# Fitting a minibinder to the surface of CheD

Burying a greasy side chain is usually favorable, but burying a polar group costs energy unless a partner replaces the water it loses. This site on CheD, a probable chemoreceptor glutamine deamidase from Burkholderiales, presents both cases: its loops and strands mix leucines and aromatic rings with arginines and backbone polar groups.

Target sequence: MKDVTVQPGEVFIATAPQRARTLLGSCVAVTLWHPLRRIGAMSHFLLPRRATPRGAELDGRYGDEALDWMVRELSRRGVVPRECEAKLFGGGSMFPRHAGPMSADIGRNNGEAARLLLAERGIAIVSEDLFGVGHRQIVFDLSDGSVWSRRAPVSKGAR

Starting minibinder, 82 residues: SEELEKKLEEQAKSPEKMSEDELILFKIMASDKILVLAVWEKNEERKNRLLKALEKVFGKEVAESVKKGVDEFAKVLGGDGF

Predicted structure:
Amino acid sequence: MKDVTVQPGEVFIATAPQRARTLLGSCVAVTLWHPLRRIGAMSHFLLPRRATPRGAELDGRYGDEALDWMVRELSRRGVVPRECEAKLFGGGSMFPRHAGPMSADIGRNNGEAARLLLAERGIAIVSEDLFGVGHRQIVFDLSDGSVWSRRAPVSKGAR
Amino acid sequence: SEELEKKLEEQAKSPEKMSEDELILFKIMASDKILVLAVWEKNEERKNRLLKALEKVFGKEVAESVKKGVDEFAKVLGGDGF
Repeated sequence: MKDVTVQPGEVFIATAPQRARTLLGSCVAVTLWHPLRRIGAMSHFLLPRRATPRGAELDGRYGDEALDWMVRELSRRGVVPRECEAKLFGGGSMFPRHAGPMSADIGRNNGEAARLLLAERGIAIVSEDLFGVGHRQIVFDLSDGSVWSRRAPVSKGAR
Repeated sequence: SEELEKKLEEQAKSPEKMSEDELILFKIMASDKILVLAVWEKNEERKNRLLKALEKVFGKEVAESVKKGVDEFAKVLGGDGF
């Protein structure tokens, strides 16, 4: 079984037997899993949305566009997105705070945005491993929809 | 890829030309790439070049915080961070 790396801004769609992995700091990974169809999607976004109007193509670096991309690709395959289970990971605190907009909690903003984006699309969040200080590695196992998370100090992960 | 790294290093030469939004995106993208270079690719030269780019734009405190967090996480994945 090969692990596929999901890079920042990518959207991954697969069925069993595959595993997807990513590394997270302030970014958020979203997994969607359809337990009956046994198909899943994973994204890794950096910011909730663009500061400027979006272009002609979806950009997976932004949470709203990453979710639209995941929903589009699942729908094209006959999957009803609201029947999927969502899991959220990341949103870590990575940077020293300073005065002004540059000191905003990027990780917190991303995690909160992911919650709202999923709620707006009617997709149930079944677990979260969000926030806190530090990095995470996650592995999404398409054979059963489980997601494993590692961090320092050790995180048991959201499953 | 190295193309993203080259773009980030080029942006760091003139930090005053970046908008607030571009600075935020630069910070996140550089930090994420440093993490991959340290943990999975294990490429110290490219990691250090991006750490220098991050330092040039945001100063030593930010760069050292990123470096510390990345190094600590690499120990966890290497099995001697506990």

All structures and binding effects here are computed, not measured. Each trial is compared with the parent sequence, meaning the best design so far. Substitutions always belong to the binder.

## Trial 1: D21E

Once D21E is introduced, the predicted interaction strengthens. In binder helix 2, aspartate only grazes target A51. Glutamate, one methylene longer, lies against target R50, A51 and Y62 and hydrogen-bonds to Y62 and the A51 backbone. Since the charge is unchanged, reach probably explains the gain. D21E joins the parent sequence.

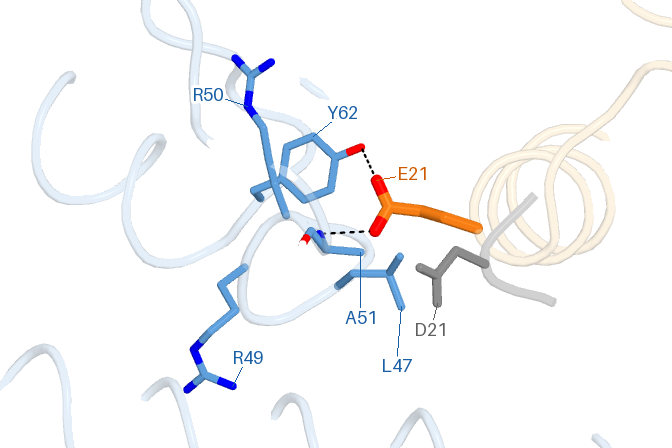
D21E near target R50, A51 and Y62, with the old side chain gray, the new one orange and target residues blue. Dashes in these pictures mark polar contacts in a single prediction; a bond that most other predictions lack is treated as absent in the text.

## Trial 2: M29F and F73W

The predicted consequence of M29F with F73W is weakened binding. Position 29 in helix 2 still meets target P8 and L46. In helix 4, tryptophan keeps phenylalanine's contacts with target H135, R136, R151 and A152 and adds L23. Binder D32, V39 and V76 lose contacts, however, so either larger ring may disturb the surrounding fit.

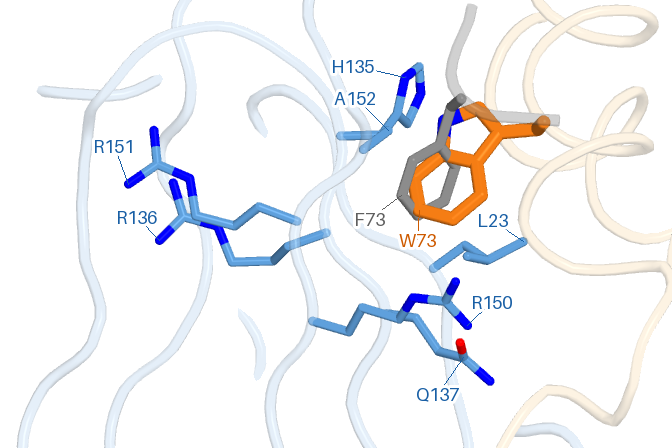
F73W among target L23, H135, R136, R151 and A152.

## Trial 3: L25I, K27E and F73H

It would seem that L25I, K27E and F73H together leave predicted affinity lower. In helix 2, position 25 trades target L46 for Y62, and the charge reversal at 27 loses target F95. Histidine 73 hydrogen-bonds to target H135 and the P153 backbone but leaves R136 and R151. The lost packing may outweigh the new bonds.

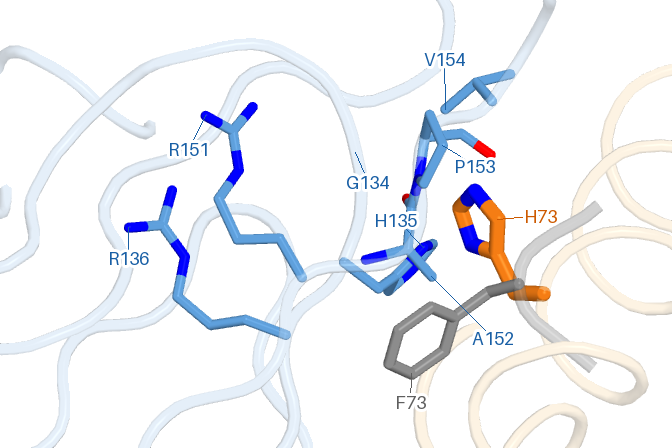
F73H beside target G134, H135, A152 and P153.

## Trial 4: V39E

The V39E variant is expected to bind more weakly than the parent sequence. This helix 2 valine rests on target L23, which glutamate only skims. A carboxylate is probably a poor partner for that hydrocarbon surface.

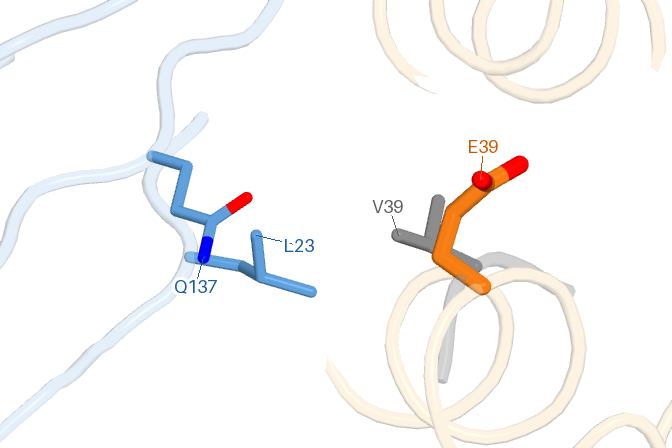
V39E near target L23 and Q137.

## Trial 5: W40Q

Under W40Q, modelled binding is far worse. From helix 2, tryptophan spreads across target T5, R21, T22, L23 and Q137, whereas glutamine holds no lasting contact. A small, flexible amide apparently cannot replace the broad indole ring.

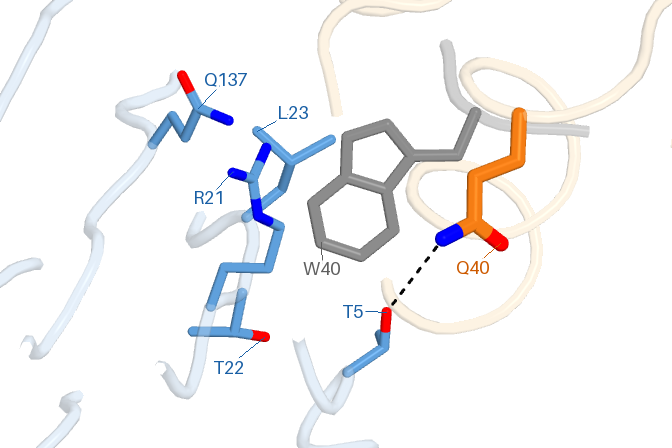
W40Q facing target T5, R21, T22, L23 and Q137.

## Trial 6: K27L

Once K27L is introduced, the predicted interaction persists essentially unaltered. Leucine keeps lysine's contact with target F95 and adds M102. Lysine's hydrocarbon stem may already serve that ring adequately, and the substitution is not kept.

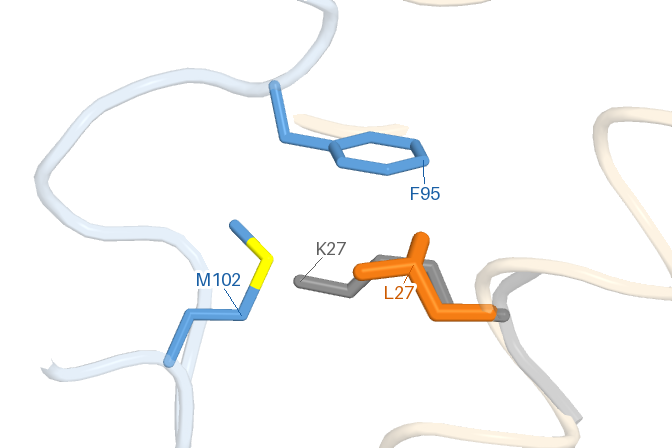
K27L beside target F95 and M102.

## Trial 7: S65N and L77Y

The computed consequence of S65N with L77Y is roughly preserved binding. In helix 4, asparagine reaches target F95, where serine has no steady partner. Loop residue 77 keeps target R150 and exchanges Q137 for R151, hydrogen-bonding to its backbone. The new contacts bring no evident advantage, and neither substitution is retained.

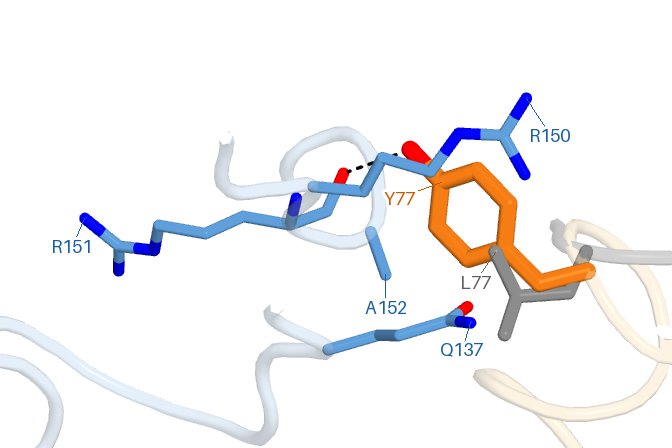
L77Y near target Q137, R150 and R151.

## Trial 8: E21K and L25H

E21K and L25H appear to leave predicted affinity far lower. Lysine loses all of glutamate's contacts and may be repelled by the target's nearby arginines. Histidine 25, more polar than leucine, keeps target L47 but loses L46. The trial cannot separate these effects.

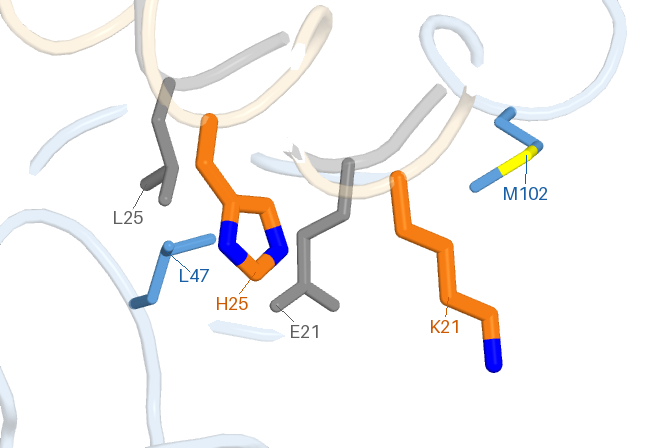
E21K and L25H with target L47 and M102, the old binder laid onto the new pose.

## Trial 9: E21R

The E21R variant is predicted to show weaker binding than the parent sequence. Arginine touches target A51 and hydrogen-bonds to the R49 backbone, but gives up glutamate's bonds to A51 and Y62. Length alone seems insufficient: this loop appears to prefer a hydrogen-bond acceptor with enough reach.

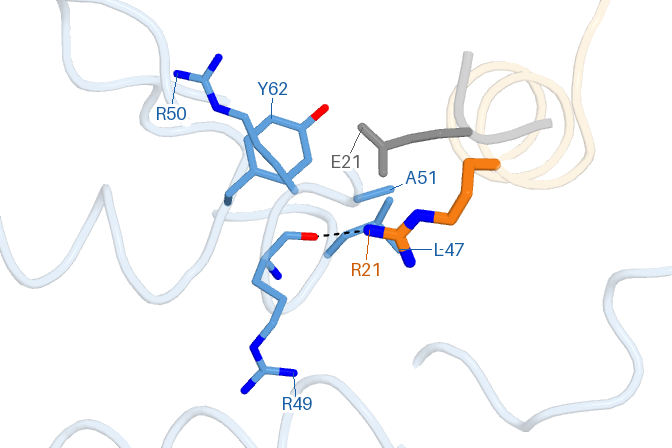
E21R beside target R49, R50, A51 and Y62.

## Trial 10: L35I

Under L35I, computed binding is worse. Both isomers contact target L23 and H135 from helix 2, so these contacts do not explain the result. Isoleucine branches closer to the backbone, which may suit the helix less well.

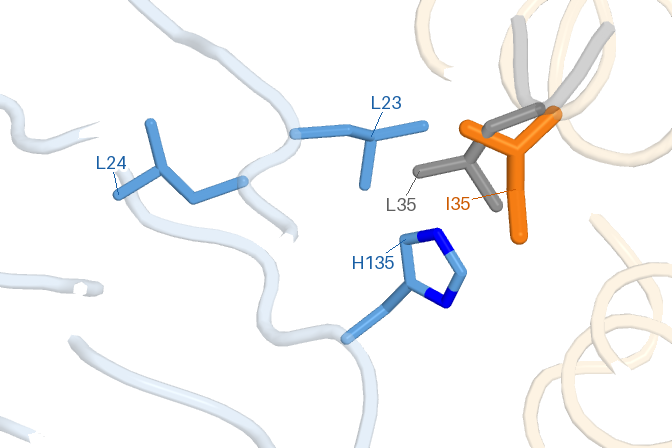
L35I near target L23, L24 and H135.

## Trial 11: L25G, I28L and D32N

Once L25G, I28L and D32N enter helix 2, the modelled interaction weakens. Glycine largely abandons target L46 and L47, and binder E21 loses its packing against target Y62. Meanwhile, leucine 28 adds target L47, and asparagine 32 gains a hydrogen bond to the target L23 backbone. Glycine, which also tends to destabilize helices, is a plausible but unproven cause.

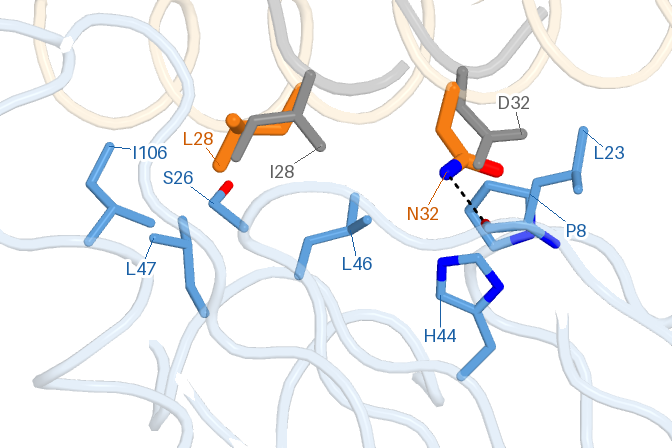
I28L and D32N among target P8, L23, L46, L47 and I106.

## Trial 12: K27F and K33R

The predicted consequence of K27F with K33R is strengthened binding. Phenylalanine retains target F95 and adds M102, which binder F58 now also meets. Further along helix 2, arginine brushes target Q7, where lysine has no steady contact. Leucine at 27 reaches the same partners without benefit, so ring shape or the arginine could be responsible. Both substitutions join the parent sequence.

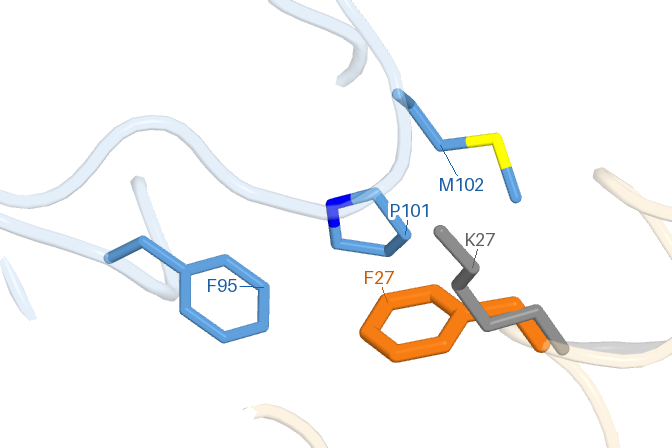
K27F beside target F95, P101 and M102.

## Trial 13: I24V, D32Y and F82D

It would seem that I24V, D32Y and F82D leave computed affinity far lower. In the parent sequence, I24 in helix 2 meets target L47 and M102, binder D32 meets target P8, and the terminal F82 grazes target Q137 and R150. The variant cannot be placed reliably, so crowding by the bulky tyrosine is only a conjecture.

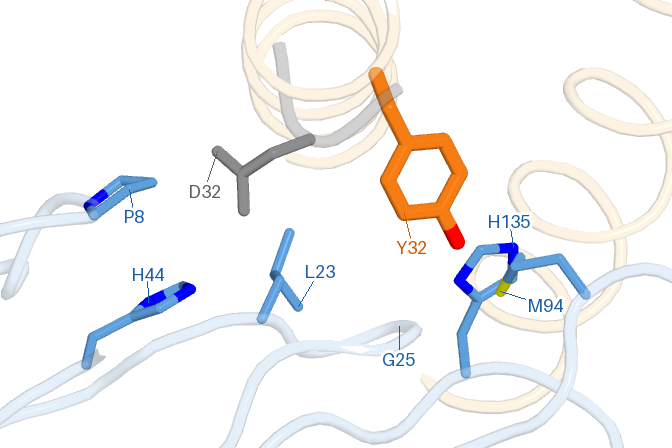
D32Y near target P8, L23 and H44, with the variant laid onto the earlier design's pose.

## Trial 14: V76I

The V76I variant is expected to bind on par with the parent sequence. This loop residue keeps target A152, loses P153 and gains a backbone hydrogen bond to R150. The exchange may simply balance out, and valine stays.

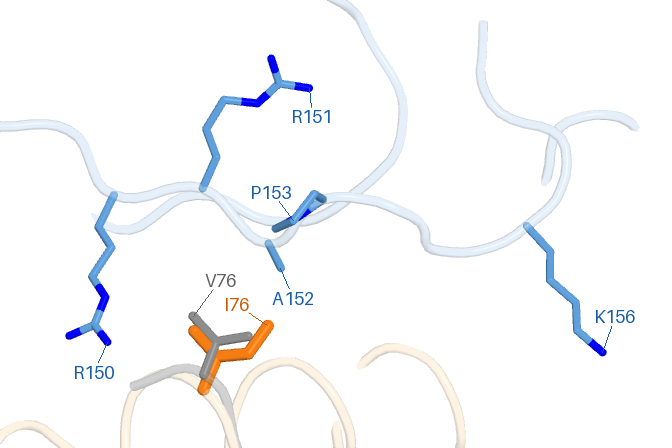
V76I beside target R150, A152 and P153.

## Trial 15: W40E

Under W40E, predicted binding is far worse. Glutamate retains only target L23, losing the rest of tryptophan's footprint and its hydrogen bond to target Q137. Together with W40Q, this suggests that losing the ring is costly whether or not the replacement is charged.

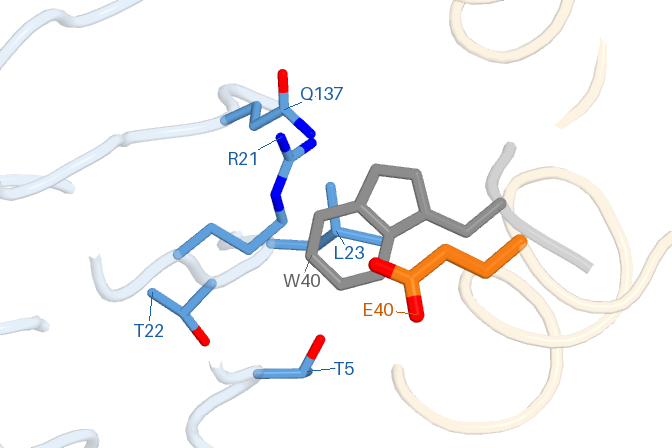
W40E facing target T5, R21, T22, L23 and Q137.

## Trial 16: V36I

Once V36I is introduced, the computed interaction weakens. Valine in helix 2 sits against target L23, while isoleucine only brushes T5, Q7 and L23. Binder W40, a turn away, loses its hydrogen bond to target Q137, suggesting that the extra carbon disrupts a close fit.

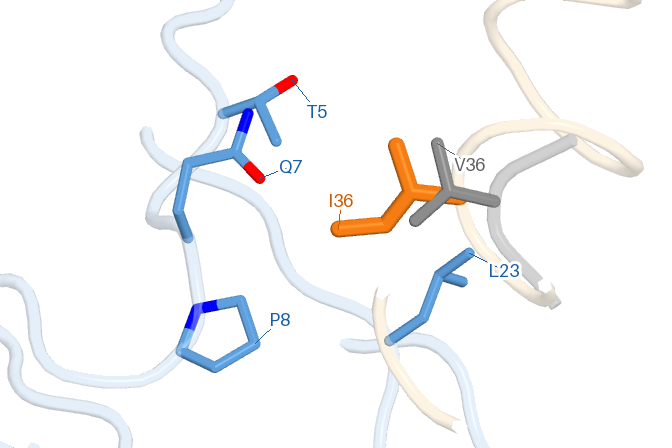
V36I near target T5, Q7 and L23.

## Trial 17: F27K, D32N and L77D

The predicted consequence of F27K, D32N and L77D is strengthened binding. Lysine 27 keeps target F95 but releases M102, and aspartate 77 touches target R150 more lightly than leucine does, though their opposite charges may attract. Asparagine 32 keeps target P8 and hydrogen-bonds to the L23 backbone, plausibly through the amide donor that aspartate lacks. D32N also occurs in the unfavorable trial 11, and no substitution can take sole credit here. All three are kept.

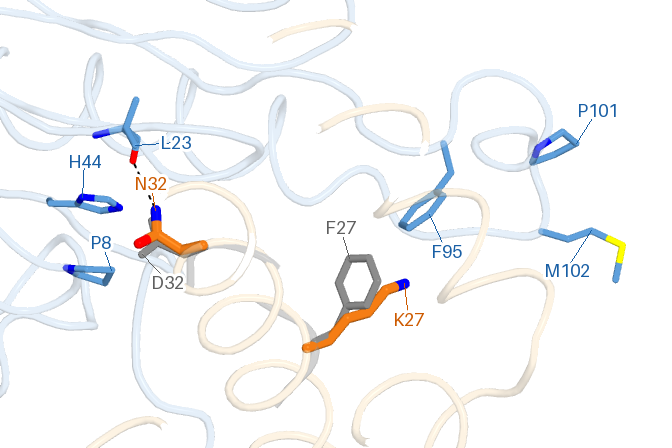
D32N and F27K with target P8, L23, F95 and M102.

## The resulting design

The best design comes from trial 17 and is predicted to bind far better than the start, with a confidently modelled interface. It carries D21E, D32N, K33R and L77D, while position 27 has returned to lysine.

Final sequence: SEELEKKLEEQAKSPEKMSEEELILFKIMASNRILVLAVWEKNEERKNRLLKALEKVFGKEVAESVKKGVDEFAKVDGGDGF

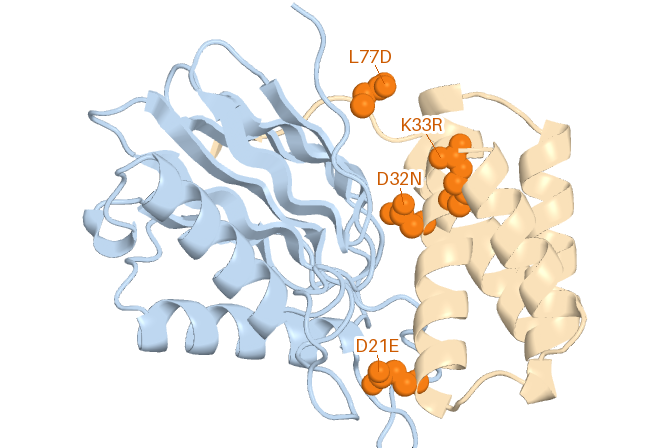
The final complex, with the target pale blue, the binder pale orange and side chains that differ from the start as orange spheres.

## What CheD wants from a binder

The predictions favor an interface carried largely by binder helix 2. The clearest preferences are tryptophan at 40, covering the target strands around L23 and Q137, and glutamate at 21, reaching target A51 and Y62. Binder L35, V36 and V39 supply nonpolar side chains near target L23, and at 35 and 36 even a change to isoleucine is unfavorable.

Combined substitutions give less certain support for leucine at 25, asparagine at 32 and phenylalanine at 73. Binder positions 27, 65, 76 and 77 appear more tolerant. In the final model, binder D80 and F82 also pair backbone to backbone with target S149 and V147, although no trial isolates their value.

The predictions argue against smaller polar residues at 40, positive charge at 21 and a carboxylate at 39. They favor side chains whose reach, shape and polarity match the local surface, since added contacts alone often bring no gain.